Engineer: The target is a winged helix-turn-helix domain-containing protein from Rhodococcus, with this sequence: MSITEQRPTDTAIMANAAQRRLDKTEMYRLVQIAAKQKTPQRRIADLADVSQTEVVRILSRLRECPSLVDRSPSEVINERLVEKITSQQMMDELLNWDYTYGKVPVVDGQKMDAYDPGTWDEVESAYHRKLITKSEFRQIFERHAAKRRAAVQA

The starting design is a 63-residue minibinder: MSEEERKKAEGASDEDKGFLYAAVRFFREFPPDEFGLENLSDEELDEVAFRFAFIMLYLPPSR

The two are predicted to dock like this:
């Protein structure tokens, strides 16, 4: 329904946005690798065509949230959108994913105000944003539910 | 929901609780069979969804 109702330009815009998200993640990975190799931040900035202030900002974000460079369900879905992988390859990865769930962090026995998202939230968000179909989302959930039931009953 | 079911859900691990809540959201989005459920209040739909999620996690599949 949602994908088949789009104009060709709509698909191209969605693919362009997905590619920008993929490029950002890859830049973060490369900046982190270069920093671990002791490349001076000014050189990293020159190579990446960004300011040194932006390099510092990226490294600060990575210290606060190391998972920004982890492979994620969102990255897999974006790769399908830009046709880097097929729908079958995307579904194979998503069907076999060990998902985590969003929760309110508890620090020293007290619940925090902020919601701490899980990787399942990424799949739900993608469905609601129409990046995966109803059928794909239902298959992913059903496989995930079967895995949870087997784990509980083991 | 029976008292035994309530106690089991309350004693579930954080991970099992996370799945239960995700399943509640799923069944609210995709109600089973779609019949008759549209006339229920939000509270009634939450209870039905929780019941389905509980059955899915803790009971053998009926097929």
């Amino acid at each position: 329904m949602s994908i088949t109702e789009q104009r060709p330009t709509d698909t191209a815009i969605m693919a362009n946005a997905a590619q920008r998200r993929l490029d950002k993640t890859e830049m973060y990975r490369l900046v982190q690798i270069a920093a671990k190799q002791k490349t001076p931040q000014r050189r990293i900035a020159d190579l990446a065509d960004v300011s040194q202030t932006e390099v510092v900002r990226i490294l600060s974000r990575l210290r606060e949230c190391p998972s920004l460079v982890d492979r994620s369900p969102s990255e897999v879905i974006n790769e399908r959108l830009v046709e880097k992988i097929t729908s079958q390859q995307m579904m194979d990865e998503l069907l076999n994913w060990d998902y985590t769930y969003g929760k309110v962090p508890v620090v020293d026995g007290q619940k925090m105000d902020a919601y701490d998202p899980g990787t399942w939230d990424e799949v739900e968000s993608a469905y609601h944003r129409k990046l995966i179909t109803k059928s794909e989302f239902r298959q992913i959930f059903e496989r995930h539910a079967a895995k949870r039931r087997a784990a509980v009953q083991a | 929901m029976s008292e035994e079911e309530r106690k089991k859900a309350e004693g579930a691990s954080d991970e099992d609780k996370g799945f239960l809540y995700a399943a509640v959201r799923f069944f609210r989005e995709f109600p089973p069979d779609e019949f008759g459920l549209e006339n229920l209040s939000d509270e009634e739909l939450d209870e039905v969804a929780f019941r389905f999620a509980f059955i899915m996690l803790y009971l053998p599949p009926s097929r």

How does it sit?

Analyst: All structures and outcomes here are computed, not measured. The binder's second helix lays F19, A23 and F26 against target F141, and F30 extends this hydrophobic face from the following loop. Binder D16 and R25 form salt bridges with target R148 and E124, respectively. From the third helix, M56, L57 and Y58 meet the target helix between F141 and V152.

Engineer: Each round starts from the best design so far, the parent sequence. What does the binder replacement F30→V do?

Analyst: Computed binding goes down. The phenylalanine rests against target Y127, K134, F137 and R138, whereas valine only grazes R138. It is probably too short to cover that patch.

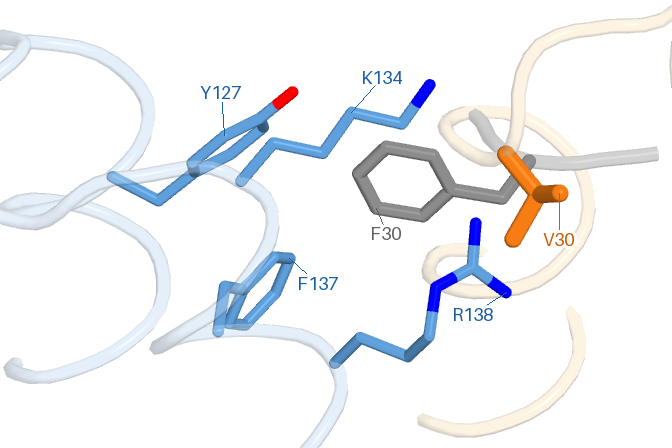
F30→V beside target Y127, K134, F137 and R138, with the old side chain gray, the new one orange and target residues blue. The close-ups each come from a single predicted structure, whose polar contacts are dashed; the text follows the consensus of the predictions, so the two can differ.

Engineer: And L59→G, in the loop after the third helix?

Analyst: That is predicted to strengthen binding, so G59 enters the parent sequence. Leucine only brushes target R149 and Q153, and glycine stays marginally in touch with R149. These contacts don't explain the gain, though a more flexible backbone might help.

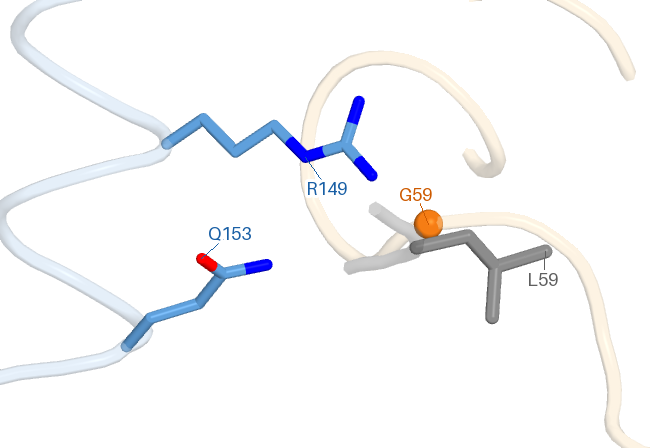
L59→G with target R149 and Q153.

Engineer: What about D16→Y, in the second helix?

Analyst: Computed binding falls sharply. Aspartate pairs with the positive charge of target R148, while neutral tyrosine hardly meets it. Losing that salt bridge is a likely cause.

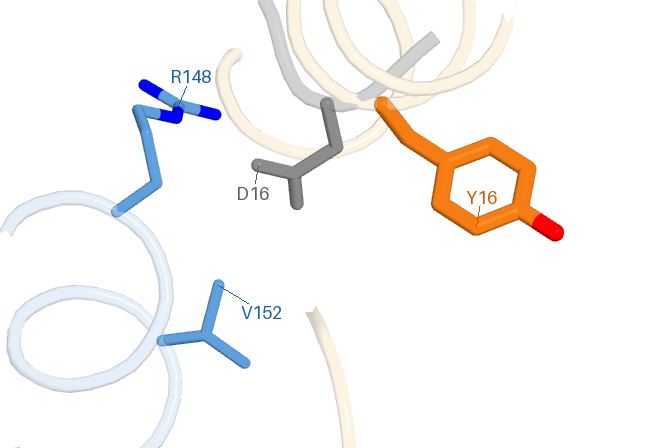
D16→Y with target R148 and V152.

Engineer: How does A23→I fare, further along that helix?

Analyst: It is predicted to weaken binding greatly. Isoleucine still contacts target F141, but binder F19 and M56 both lose that ring, and M56 also loses target A145. The bulkier, branched side chain seems to hold its neighbors off the surface.

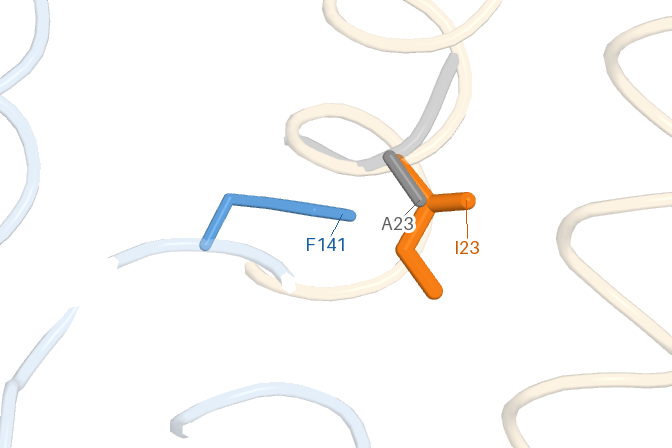
A23→I with target F141.

Engineer: And R25→M, on the same helix?

Analyst: Modelled binding weakens. In the parent sequence, arginine forms salt bridges with target D121 and E124. Methionine merely skims E124 and has no charge to offer this acidic patch, which plausibly explains the loss.

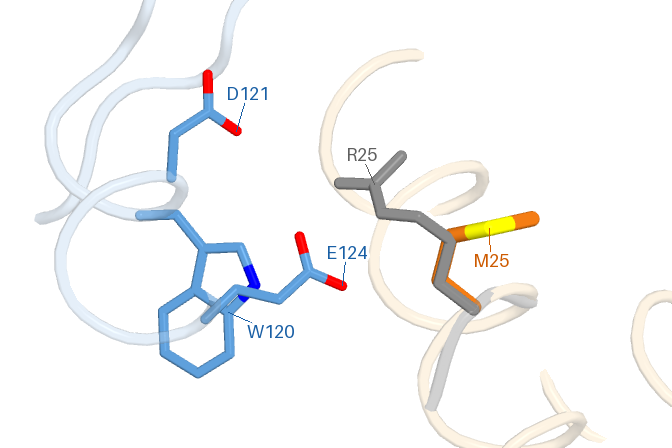
R25→M with target W120, D121 and E124.

Engineer: What happens with F19→L?

Analyst: There is a large drop in computed binding. Phenylalanine nestles among target Y101, F141, H144, A145 and R148. Leucine keeps only Y101 and R148, and binder L57 parts from target V152. Being hydrophobic is apparently not enough without the ring's breadth.

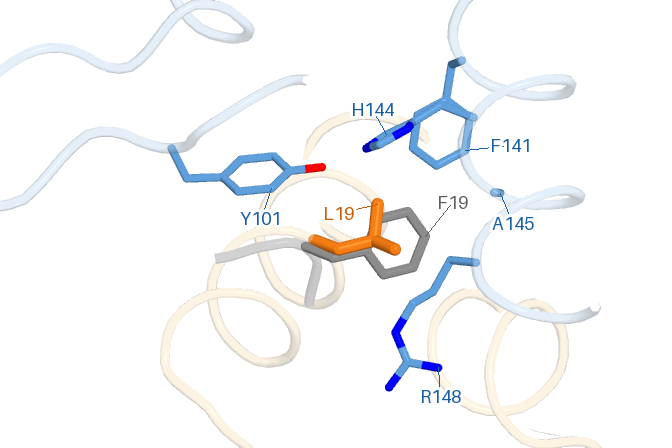
F19→L with target Y101, F141, H144, A145 and R148.

Engineer: What does L45→F do in the third helix?

Analyst: Computed binding stays about level, so the parent sequence keeps leucine. Neither residue makes lasting contact with the target, which fits that result.

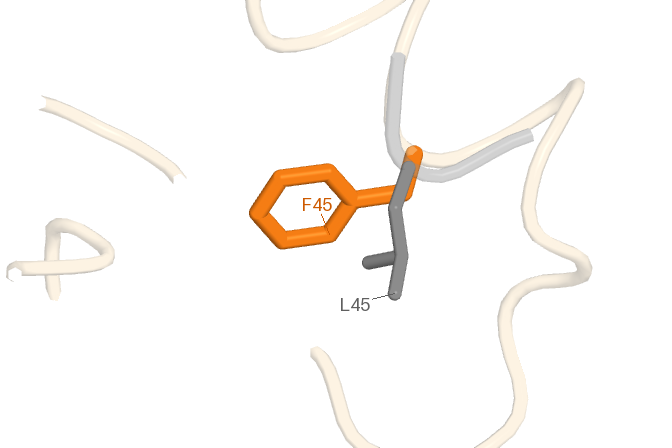
L45→F, with no target residue close enough to be drawn.

Engineer: How does the round with R25→N go?

Analyst: The replacement is predicted to weaken binding. The salt bridges to target D121 and E124 give way to a faint contact with E124. Polar asparagine and nonpolar methionine both fall short, suggesting that arginine's charge matters.

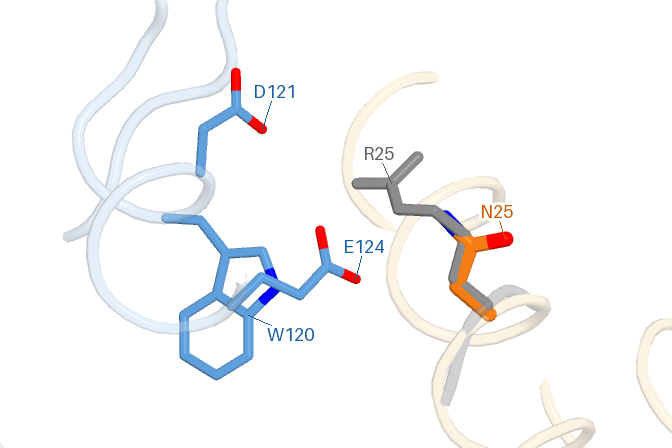
R25→N with target W120, D121 and E124.

Engineer: And F19→W?

Analyst: Computed binding goes down steeply. Tryptophan meets the same target residues as phenylalanine. Elsewhere, binder M56 gains a backbone hydrogen bond to target R149, and binder L57 loses target V152. The contacts don't account for so large a drop, though the bigger ring may fit awkwardly.

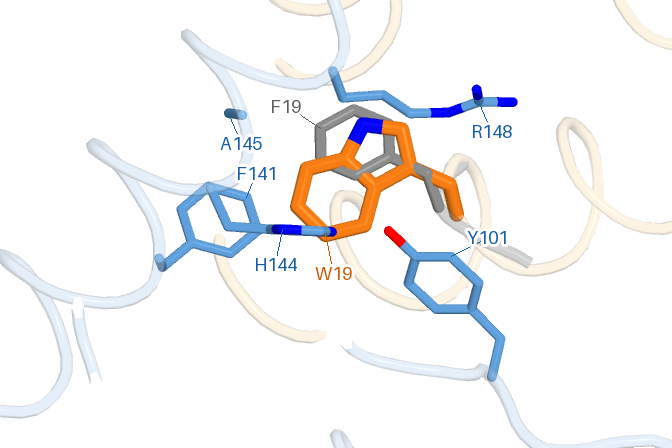
F19→W with target Y101, F141, H144, A145 and R148.

Engineer: What about P60→K, in the binder's tail?

Analyst: Predicted binding is essentially unchanged, and proline stays. It lightly brushes target R149, while lysine finds no stable partner. Binder M56 gains a backbone hydrogen bond to R149, with no evident benefit.

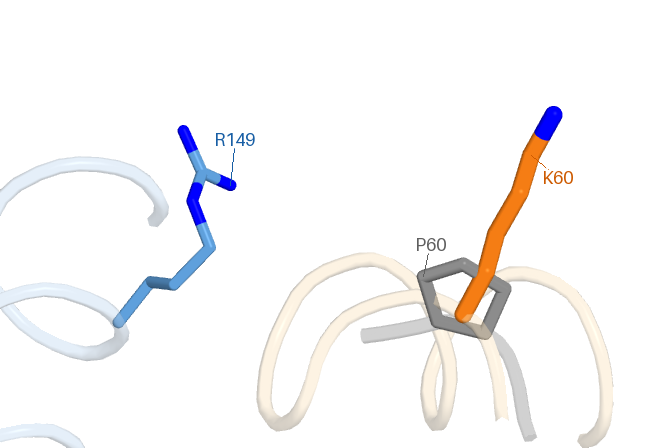
P60→K with target R149.

Engineer: How about M56→V, in the third helix?

Analyst: Computed binding holds roughly steady, so the replacement isn't kept. Methionine reaches target F141 and A145, and valine only A145. Binder F27 now contacts F141, which may compensate.

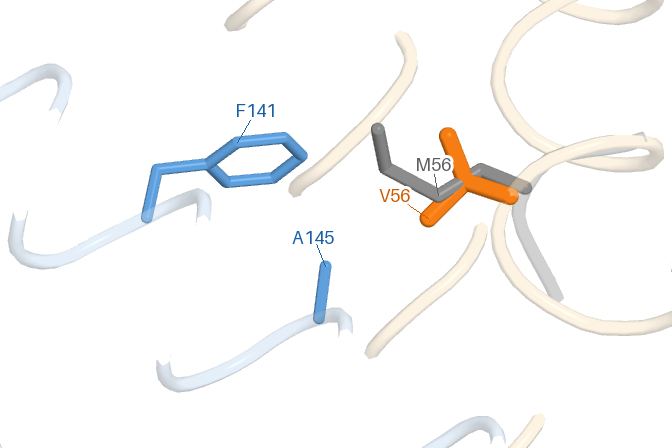
M56→V with target F141 and A145.

Engineer: And K8→R, in the first helix?

Analyst: It makes no real difference to predicted binding, and lysine remains. Lysine has no consistent target contact, and arginine just grazes target V152, so the position looks peripheral.

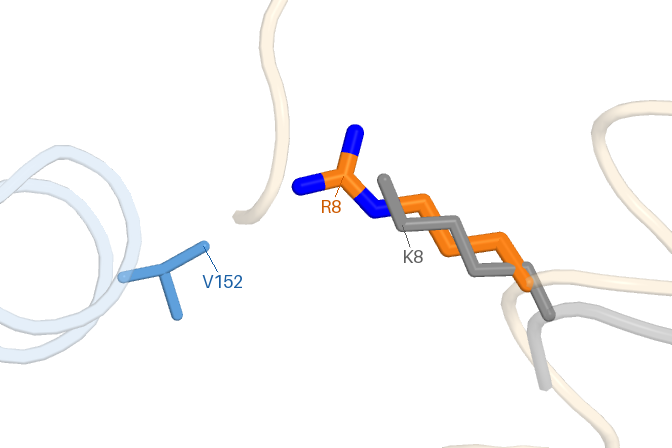
K8→R with target V152.

Engineer: What comes of F19→N?

Analyst: Binding is predicted to be far weaker. The binder can't be placed reliably on the target, so there are no new contacts to interpret. A small polar amide is presumably a poor substitute for a ring lying among target Y101, F141 and H144.

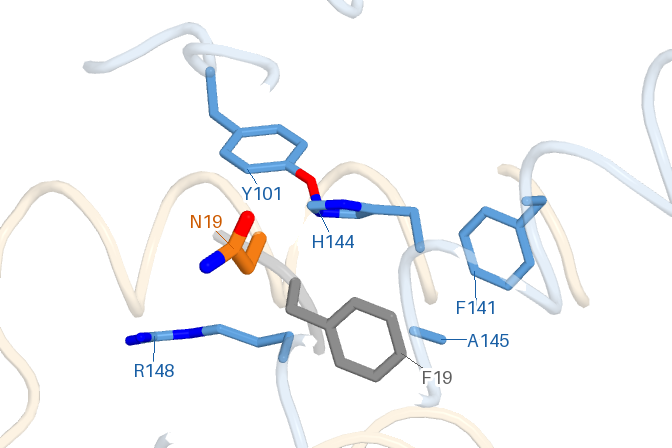
F19→N with target Y101, F141, H144, A145 and R148.

Engineer: And F19→Y?

Analyst: Computed binding drops a long way. Tyrosine retains target Y101, A145 and R148 but loses F141 and H144, and binder L57 slips off target V152. The only addition is a hydroxyl, which may lack room or a hydrogen-bonding partner here.

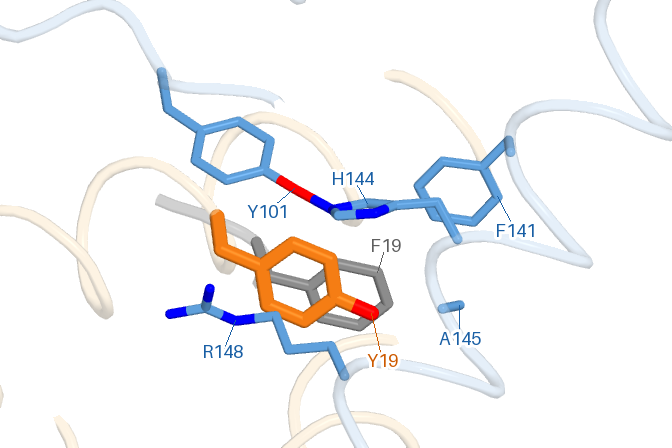
F19→Y with target Y101, F141, H144, A145 and R148.

Engineer: What does D16→A do?

Analyst: It lowers computed binding. Alanine gives up the salt bridge to target R148 and scarcely reaches that residue. Both replacements here remove the charge, and tyrosine's larger penalty may reflect an added cost of bulk.

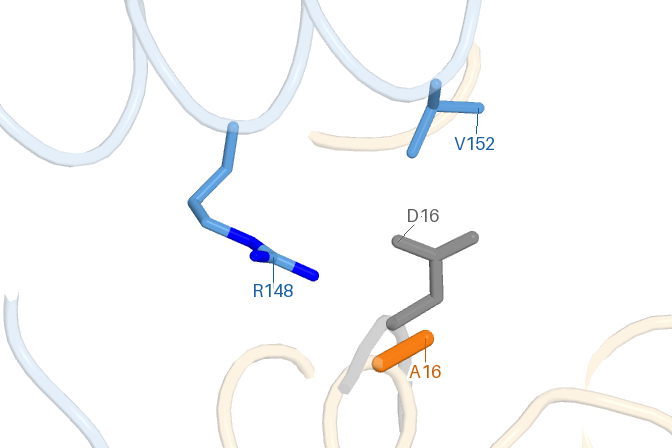
D16→A with target R148 and V152.

Engineer: How does E29→Y fare, at the end of the second helix?

Analyst: Computed binding goes down. Glutamate lies against target Y127 and hydrogen-bonds to it. Tyrosine instead hydrogen-bonds to target E124 and H128, leaning on both and on F137, while binder R25 settles against E124. The added contacts bring no net gain and don't explain the loss.

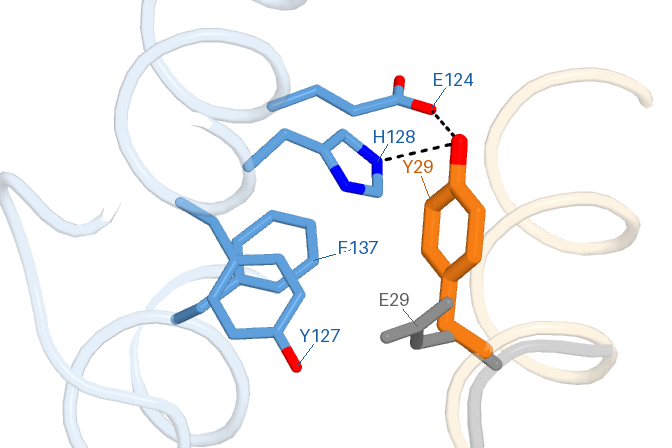
E29→Y with target E124, Y127, H128 and F137.

Engineer: And E29→Q?

Analyst: Computed binding goes up, and Q29 joins the parent sequence. Its hydrogen bond and close contact shift from target Y127 to H128, and binder F30 also leaves Y127. Binder E34 gains a salt bridge to target K134, binder F52 meets target F141, and binder Y58 gains a backbone hydrogen bond to target Q153. A neutral amide of glutamate's size may let the whole interface settle better, though no single contact can take the credit.

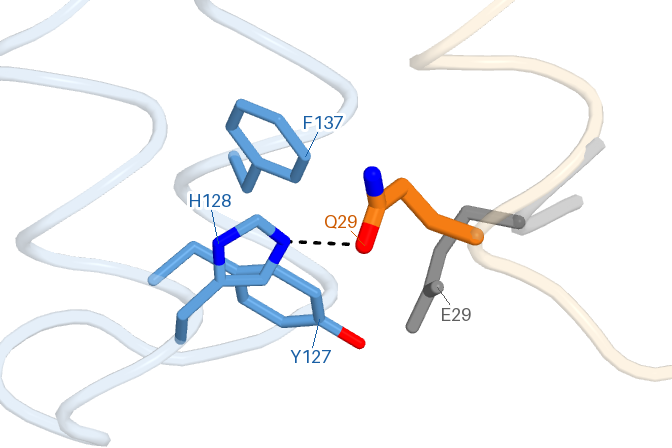
E29→Q with target Y127, H128 and F137.

Engineer: Which design comes out best overall?

Analyst: The one carrying L59→G and E29→Q. Its predicted binding is far stronger than the starting design's, and its interface is modelled with confidence. Its sequence is: MSEEERKKAEGASDEDKGFLYAAVRFFRQFPPDEFGLENLSDEELDEVAFRFAFIMLYGPPSR

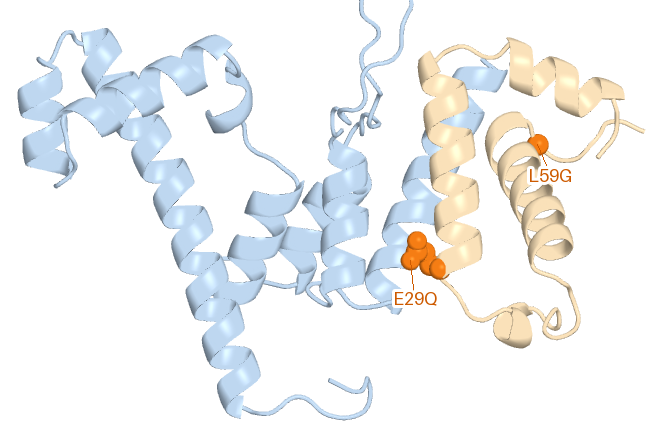
The whole final complex, with the target pale blue, the binder pale orange and the side chains that differ from the start as orange spheres.

Engineer: So what does this target want from a binder?

Analyst: The predictions favor a closely fitted hydrophobic face around target F141. On the binder, that means phenylalanine at 19, where leucine, tryptophan, asparagine and tyrosine all cost heavily, a small alanine at 23, and phenylalanine over valine at 30. Binder F26 and L57 also line the interface, though no replacement tests them, and position 56 tolerates valine.

Around that face, the predictions favor complementary charges, with binder D16 facing target R148 and binder R25 facing the acidic patch at target E124. They prefer glutamine to glutamate or tyrosine at binder position 29, and glycine to leucine at 59. The changes to avoid are reshaping the ring at 19, crowding 23, shrinking 30 and removing the charge at 16 or 25.